Target, a tetratricopeptide repeat-containing protein from Tessaracoccus bendigoensis: MPVYERIGDTRSRAVTMGKIADILARQGQVVEALSLWLEALPVFESIQEPFSIGFAAIRIAQLQHFADEDSAARISLDKAESAFSSVDNADGVAACQKLRRAWFEER

Starting nanobody, with both chains numbered sequentially: QVQLQESGGGLVQAGGSLRLSCAASGRTSSIQAMGWFRQAPGKEREFVAAIKLSGGRTKYVDSVKGRFTISRDNSKNTVYLEMNSLKPEDTAVYYCGALDDVYLVESYAEDYSYWGQGTQVTVSS

Folding the sequences together gives this model.
Amino acid sequence: MPVYERIGDTRSRAVTMGKIADILARQGQVVEALSLWLEALPVFESIQEPFSIGFAAIRIAQLQHFADEDSAARISLDKAESAFSSVDNADGVAACQKLRRAWFEER
Amino acid sequence: QVQLQESGGGLVQAGGSLRLSCAASGRTSSIQAMGWFRQAPGKEREFVAAIKLSGGRTKYVDSVKGRFTISRDNSKNTVYLEMNSLKPEDTAVYYCGALDDVYLVESYAEDYSYWGQGTQVTVSS
């Protein structure tokens, strides 16, 4: 079986994709950054890492909101909050709730 | 390094209109959104409106919806705030801000890296 990736190799590549996505995002390349995060997220889900899932999902939500895709952004934010809640990451949950208030509750 | 210059403030009677301008110069390619905030004496700086430079999506505080319009001219790196049906409660110093990180929130003043000097808007009753 030509499997090019072990779990460690797969995770390392997803982490690298996220780092590249953040660079692209801060250069204003939102579509490209979003594409990379969307490729990284399933990897973190497959290895069941709730913190990495939450972090990737919050980045996806931020990019989707910036691109005016609020229906998608809400879904991604809910995923992030659920992932952070699953491991009692209070800081991650608080970050999600702050963004939800800012984007969808207009306070 | 981004520099912002507001203009267009002044004195106007209630019900009147003003158009504020904010010209960006310097490393303008880093700018992802621009916004208007205002600060009345004795109050904290309040979000008014923002526009994302990619896609042009706008956001307004509820108290100005239907009266104020934010817009942009990307070829001149300038954003505008058209203020109609002005009320005495709109009296404030208006600040233009530039946000250079797509992950930050365009309605939060603390997320903005660059600010103009402010322009006074006074609405007389």

Every structure and outcome here is computed, and none has been measured.

## Candidate 1

Lys52Gln is predicted to loosen the binder's hold on the target. In the parent, this CDR2 lysine hydrogen-bonds to the target's His65 backbone, rests against Phe66 and forms a salt bridge with Asp68. Neutral glutamine cannot keep that bridge, which may be why the variant has no reliable pose.

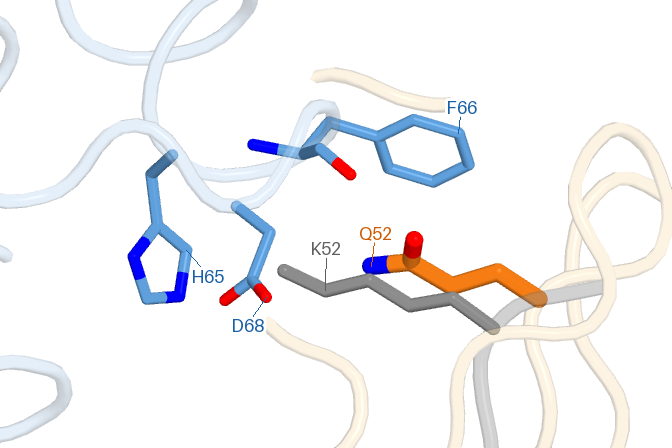
Lys52Gln beside target His65, Phe66 and Asp68, with the old side chain gray, the new one orange and target residues blue. These views use one predicted model apiece and draw its polar contacts as dashes; the text follows the consensus of the predictions, so the two can differ.

## Candidate 2

With Tyr103Leu, the binder is expected to bind worse. This CDR3 tyrosine lies against the target's helices at Asp22, Ala25, Arg26, Arg59, Gln62 and Leu63. It hydrogen-bonds to Asp22 and Trp37, and through its backbone to Gln62. Leucine lacks both ring and hydroxyl, and its binding mode is uncertain.

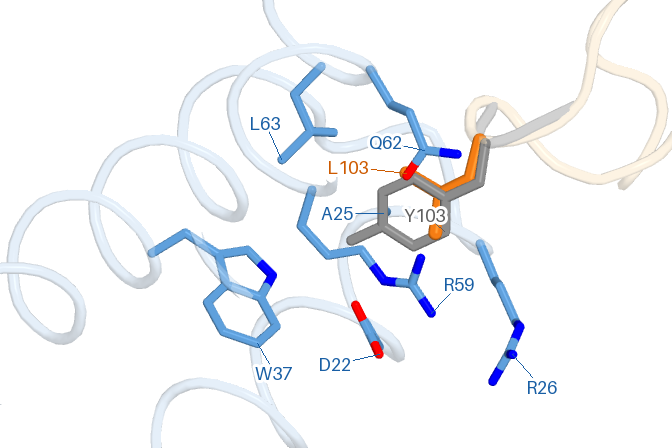
Tyr103Leu among target residues including Asp22, Trp37 and Gln62.

## Candidate 3

I'd call Glu106Ser a loss for predicted binding. The binder's Glu106, in CDR3, only grazes target His65, yet the serine variant finds no dependable placement. So faint a contact does not explain the result.

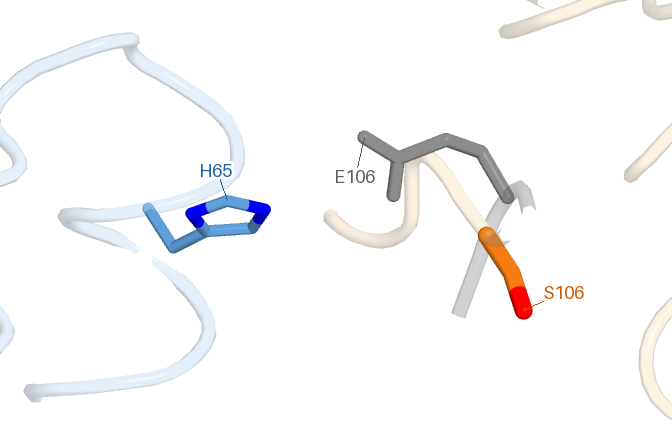
Glu106Ser near target His65, with the variant laid onto the parent's pose.

## Candidate 4

Following Tyr103Val, the target is predicted to be bound less well than by the parent. Valine is probably too short to fill the tyrosine's site, and it has no polar tip for target Asp22 and Trp37. No clear pose emerges.

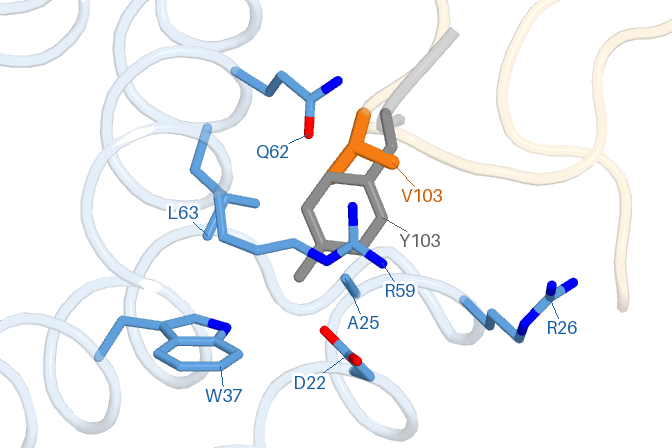
Tyr103Val with target Asp22, Ala25, Trp37 and Leu63.

## Candidate 5

The computed outcome of Tyr103Ile is a loss of binding, again without a trustworthy pose. Isoleucine fares like leucine and valine, suggesting that hydrophobicity alone cannot replace the tyrosine's reach and hydrogen bonds.

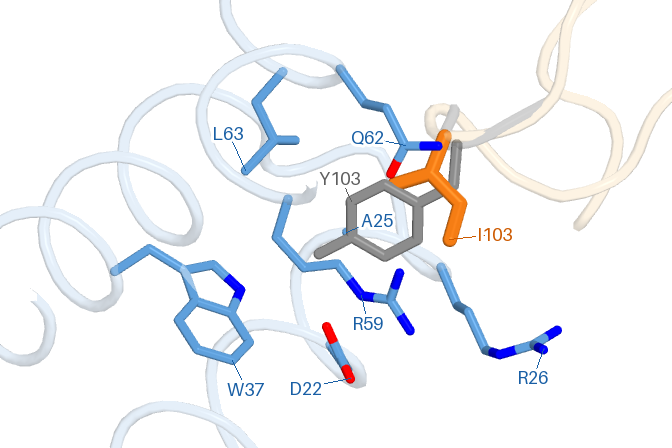
Tyr103Ile with target Asp22, Trp37, Arg59 and Gln62.

## Candidate 6

Between the parent and Asp101Glu/Tyr108Lys, the better predicted binder is the parent. In its CDR3, Asp101 forms a salt bridge with target Arg26, and Tyr108 leans on target Lys98 and Ala102. Glutamate lengthens the acidic side chain, while lysine could bring like charges together. The variant's pose is unresolved, and either change could be responsible.

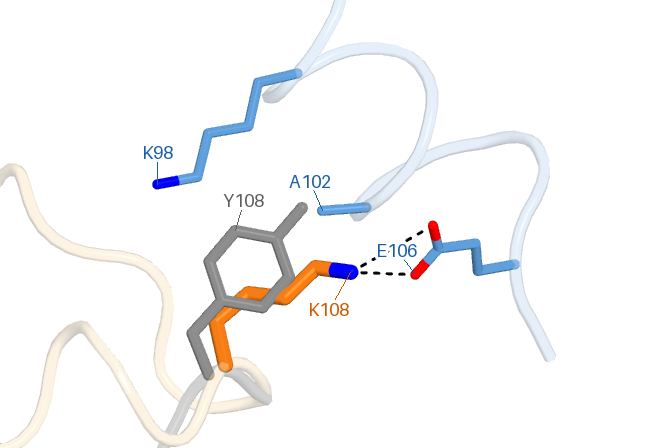
Tyr108Lys near target Lys98, Ala102 and Glu106.

## Candidate 7

Tyr108Trp leaves the modelled grip looser than the parent's. Tryptophan stays aromatic, but its larger ring system may fit poorly where tyrosine meets target Lys98 and Ala102. Without a reliable pose, crowding remains a guess.

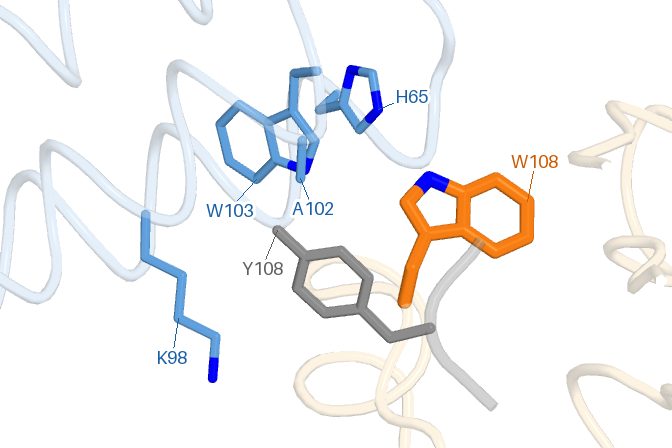
Tyr108Trp beside target His65, Lys98, Ala102 and Trp103.

## Candidate 8

If Ser54Arg is made, the binder is predicted to bind better. The CDR2 serine merely brushes target Phe66, whereas arginine reaches Val30. Its long side chain plausibly covers hydrophobic surface while leaving the charged tip in water. This candidate becomes the parent.

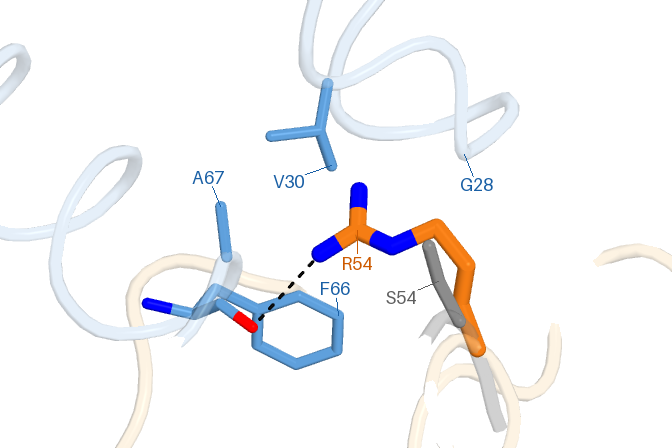
Ser54Arg with target Gly28, Val30, Phe66 and Ala67.

## Candidate 9

I'd count Tyr108Pro as a large loss for predicted binding. Proline removes the aromatic ring that lies against target Lys98 and Ala102, and no convincing pose remains. It also restricts the backbone and lacks an amide hydrogen, so it may distort CDR3.

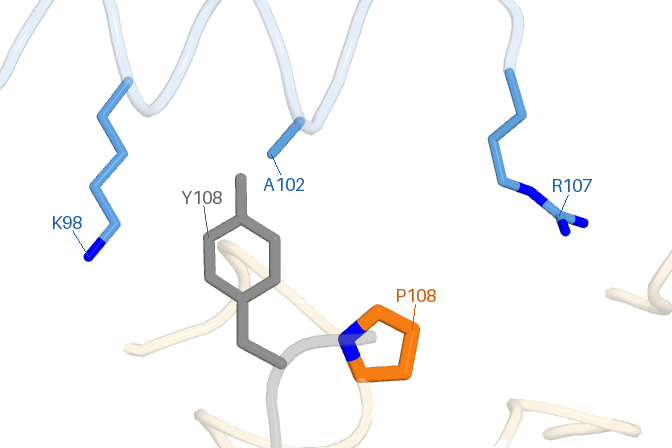
Tyr108Pro near target Lys98, Ala102 and Arg107.

## Candidate 10

After Arg54Asp, the target is expected to be bound far worse than by the parent. Aspartate probably cannot reach target Val30 as arginine does, and the complex has no settled arrangement. Since the similarly short serine was tolerated, negative charge may be an added liability.

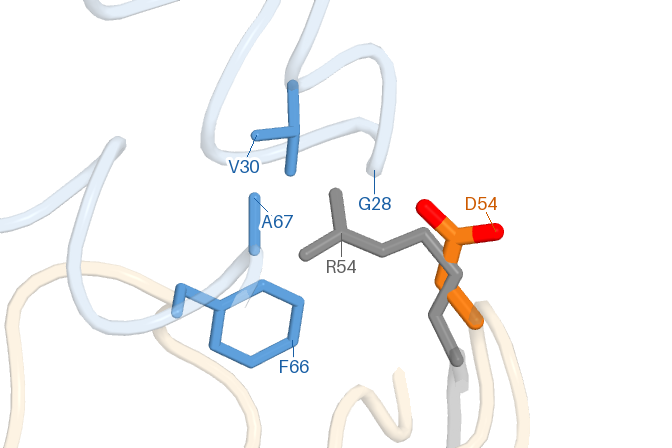
Arg54Asp with target Gly28, Val30, Phe66 and Ala67.

## Candidate 11

Tyr103Gln/Ser107Thr results in a large predicted loss of binding, with no dependable pose. Glutamine can hydrogen-bond but lacks the ring that sits among target Ala25, Arg59 and Leu63. The binder's Ser107 has no lasting target contact. Earlier replacements make losing the tyrosine the likelier cause, though this pair does not isolate it.

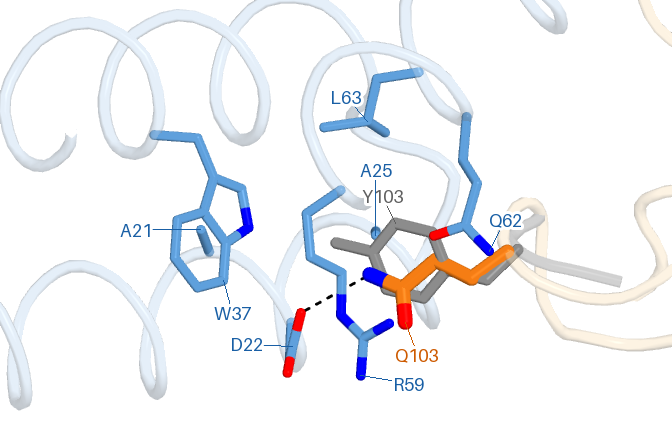
Tyr103Gln among target residues including Asp22, Trp37 and Leu63.

## Candidate 12

Of the parent and Lys52Gln/Tyr108Phe, the prediction favors the parent. Gln52 still touches target Phe66 but loses the Asp68 salt bridge and the hydrogen bond to the His65 backbone. Phe108 keeps the tyrosine's contacts with target Lys98 and Ala102, although binder Val105 slips off Ala102. The result is consistent with Lys52Gln alone in candidate 1.

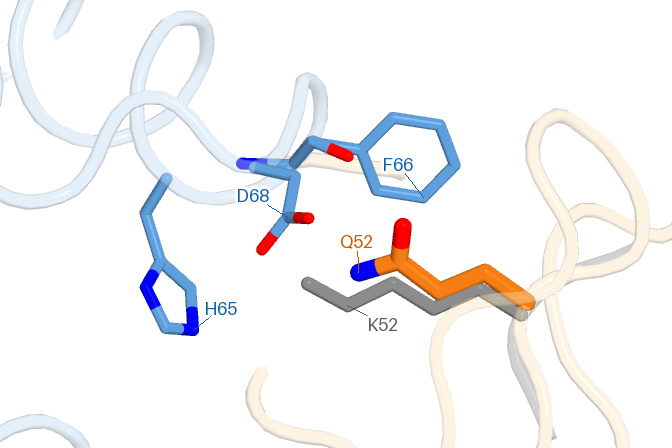
Lys52Gln beside target His65, Phe66 and Asp68.

## Candidate 13

Ser30Thr leaves the predicted hold about as it was. Neither side chain makes steady contact with the target from this CDR1 position, so the added methyl group seems to matter little. The parent stays.

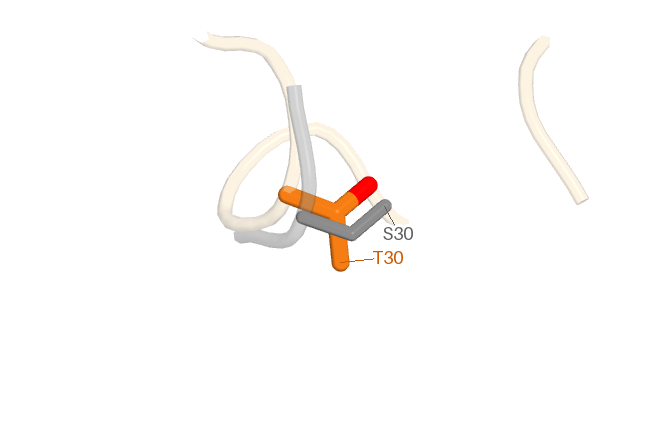
Ser30Thr, with no target residue close enough to draw.

## Candidate 14

With Val105Thr/Tyr108Val, the binder is expected to bind far better. In CDR3, Val105 rested on target Ala102, whereas Thr105 lies against target Trp103 and hydrogen-bonds to it. Threonine keeps valine's shape but adds a hydroxyl, which suits the polar nitrogen of a tryptophan ring. Val108 gives up target Lys98 and only skims Ala102, perhaps letting the loop resettle.

Elsewhere, binder Glu106 gains a hydrogen bond to target His65. Binder Lys59 loses its bond to the target's Ala102 backbone, and binder Asp62 comes near the like-charged target Glu106. Neither change can be credited alone, and both carry forward in the new parent.

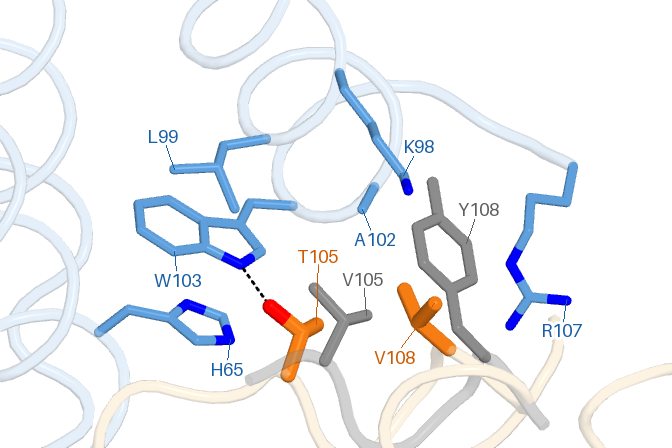
Val105Thr/Tyr108Val with target His65, Lys98, Ala102 and Trp103.

## Candidate 15

I'd call Arg57Lys/Leu104Arg neutral for predicted binding. In CDR2, lysine keeps arginine's charge and its contact with target Asp68. In CDR3, Leu104 only grazes target Phe66, and arginine finds no lasting partner. Little is traded, and the parent stays.

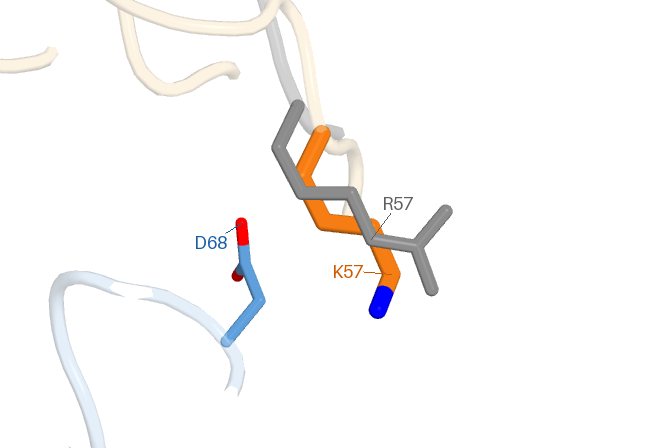
Arg57Lys beside target Asp68.

## Candidate 16

Following Gly55Ser, the target is predicted to be bound better than by the parent. Neither residue steadily touches the target, and neighboring binder Arg54 loses a hydrogen bond it had been making to the target's Gly28 backbone. The contacts do not explain the gain, though serine might stiffen CDR2. This candidate becomes the parent.

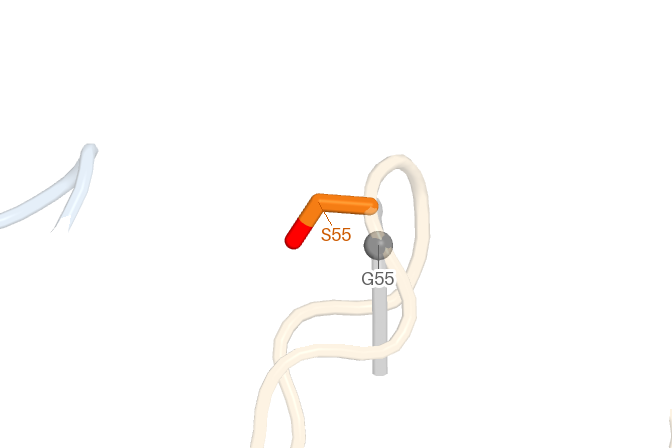
Gly55Ser, with no target residue near enough to show.

## Candidate 17

The modelled outcome of Glu106Ile is a gain in binding. The binder's glutamate hydrogen-bonds to target His65 but sits near the like-charged Asp68. Isoleucine gives up that bond, removes the repulsion and settles against target Phe66, while binder Gln32 loses contact with that ring. Serine also removed the charge in an earlier parent and fared worse, so hydrophobic bulk probably matters. Ile106 is carried forward.

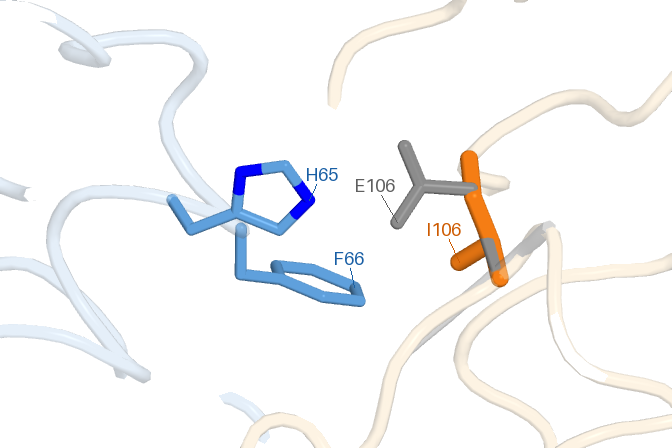
Glu106Ile beside target His65 and Phe66.

## Candidate 18

Between the parent and Arg54Phe, the parent is the better predicted binder. Arg54 now lies against target Gly28, while phenylalanine makes no steady contact. Taken with serine and aspartate, this suggests that length, flexibility or positive charge counts for more here than bulk.

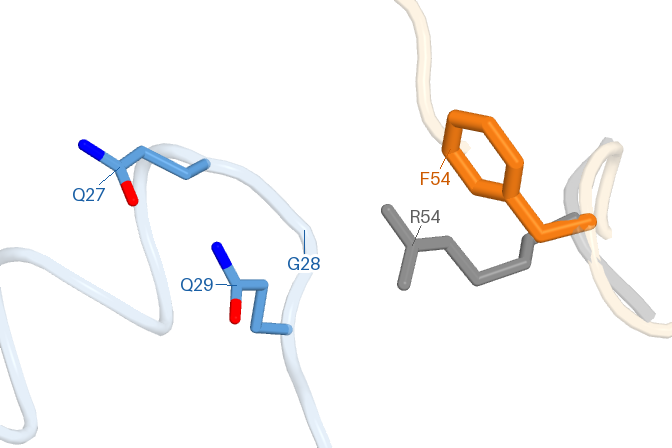
Arg54Phe near target Gln27, Gly28 and Gln29.

## Candidate 19

Lys52Leu/Leu99Glu leaves the computed hold far looser than the parent's. Leu52 still touches target Phe66 but loses the Asp68 salt bridge and the lysine's hydrogen bond, which in this parent goes to the Phe66 backbone. In CDR3, Glu99 loses leucine's faint contact with Phe66. Binder Ile106 also leaves that ring, while Arg57 gains a hydrogen bond to the target's His65 backbone. Losing the lysine fits earlier results, but the new acid may contribute.

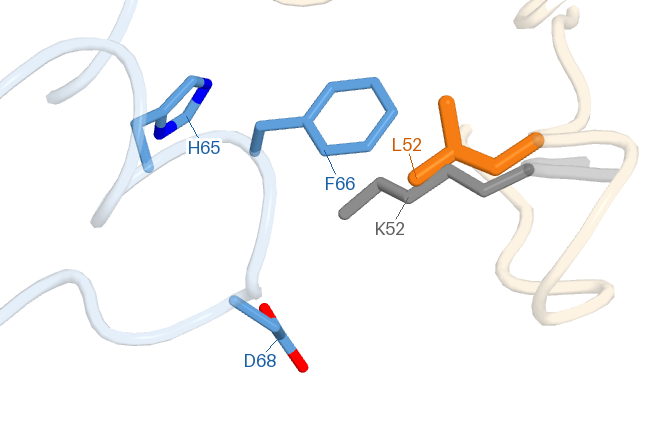
Lys52Leu beside target His65, Phe66 and Asp68.

## The best design and what the target wants

The best design is candidate 17, carrying Ser54Arg/Gly55Ser/Val105Thr/Glu106Ile/Tyr108Val. It has a confidently modelled interface and is predicted to bind far better than the starting nanobody.

Final sequence: QVQLQESGGGLVQAGGSLRLSCAASGRTSSIQAMGWFRQAPGKEREFVAAIKLRSGRTKYVDSVKGRFTISRDNSKNTVYLEMNSLKPEDTAVYYCGALDDVYLTISVAEDYSYWGQGTQVTVSS

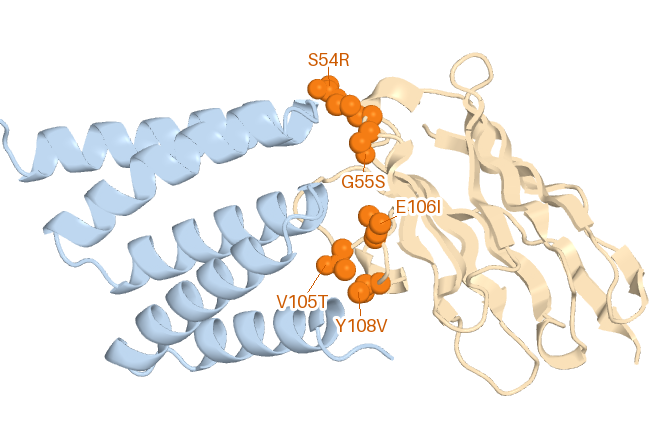
The final complex, with the target pale blue, the binder pale orange and side chains that differ from the start as orange spheres.

The predictions favor tyrosine at binder position 103, with its ring against the target's helices and hydrogen bonds to Asp22 and Trp37. They also favor lysine at 52, which pairs with target Asp68 and bonds to the nearby backbone. Binder Arg57 pairs with Asp68 too, and lysine there appears tolerated.

Hydrophobic side chains suit target Phe66, which meets binder Ile106 and Val102, the latter also covering target Ala25 and Val30. Threonine at binder 105 engages target Trp103 and is favored together with a small valine at 108. In CDR2, arginine is preferred at 54 and serine at 55, the latter for no evident contact.

The predictions argue against aliphatic replacements for Tyr103, neutral residues at 52, aspartate or phenylalanine at 54, serine at 106, and tryptophan or proline at 108.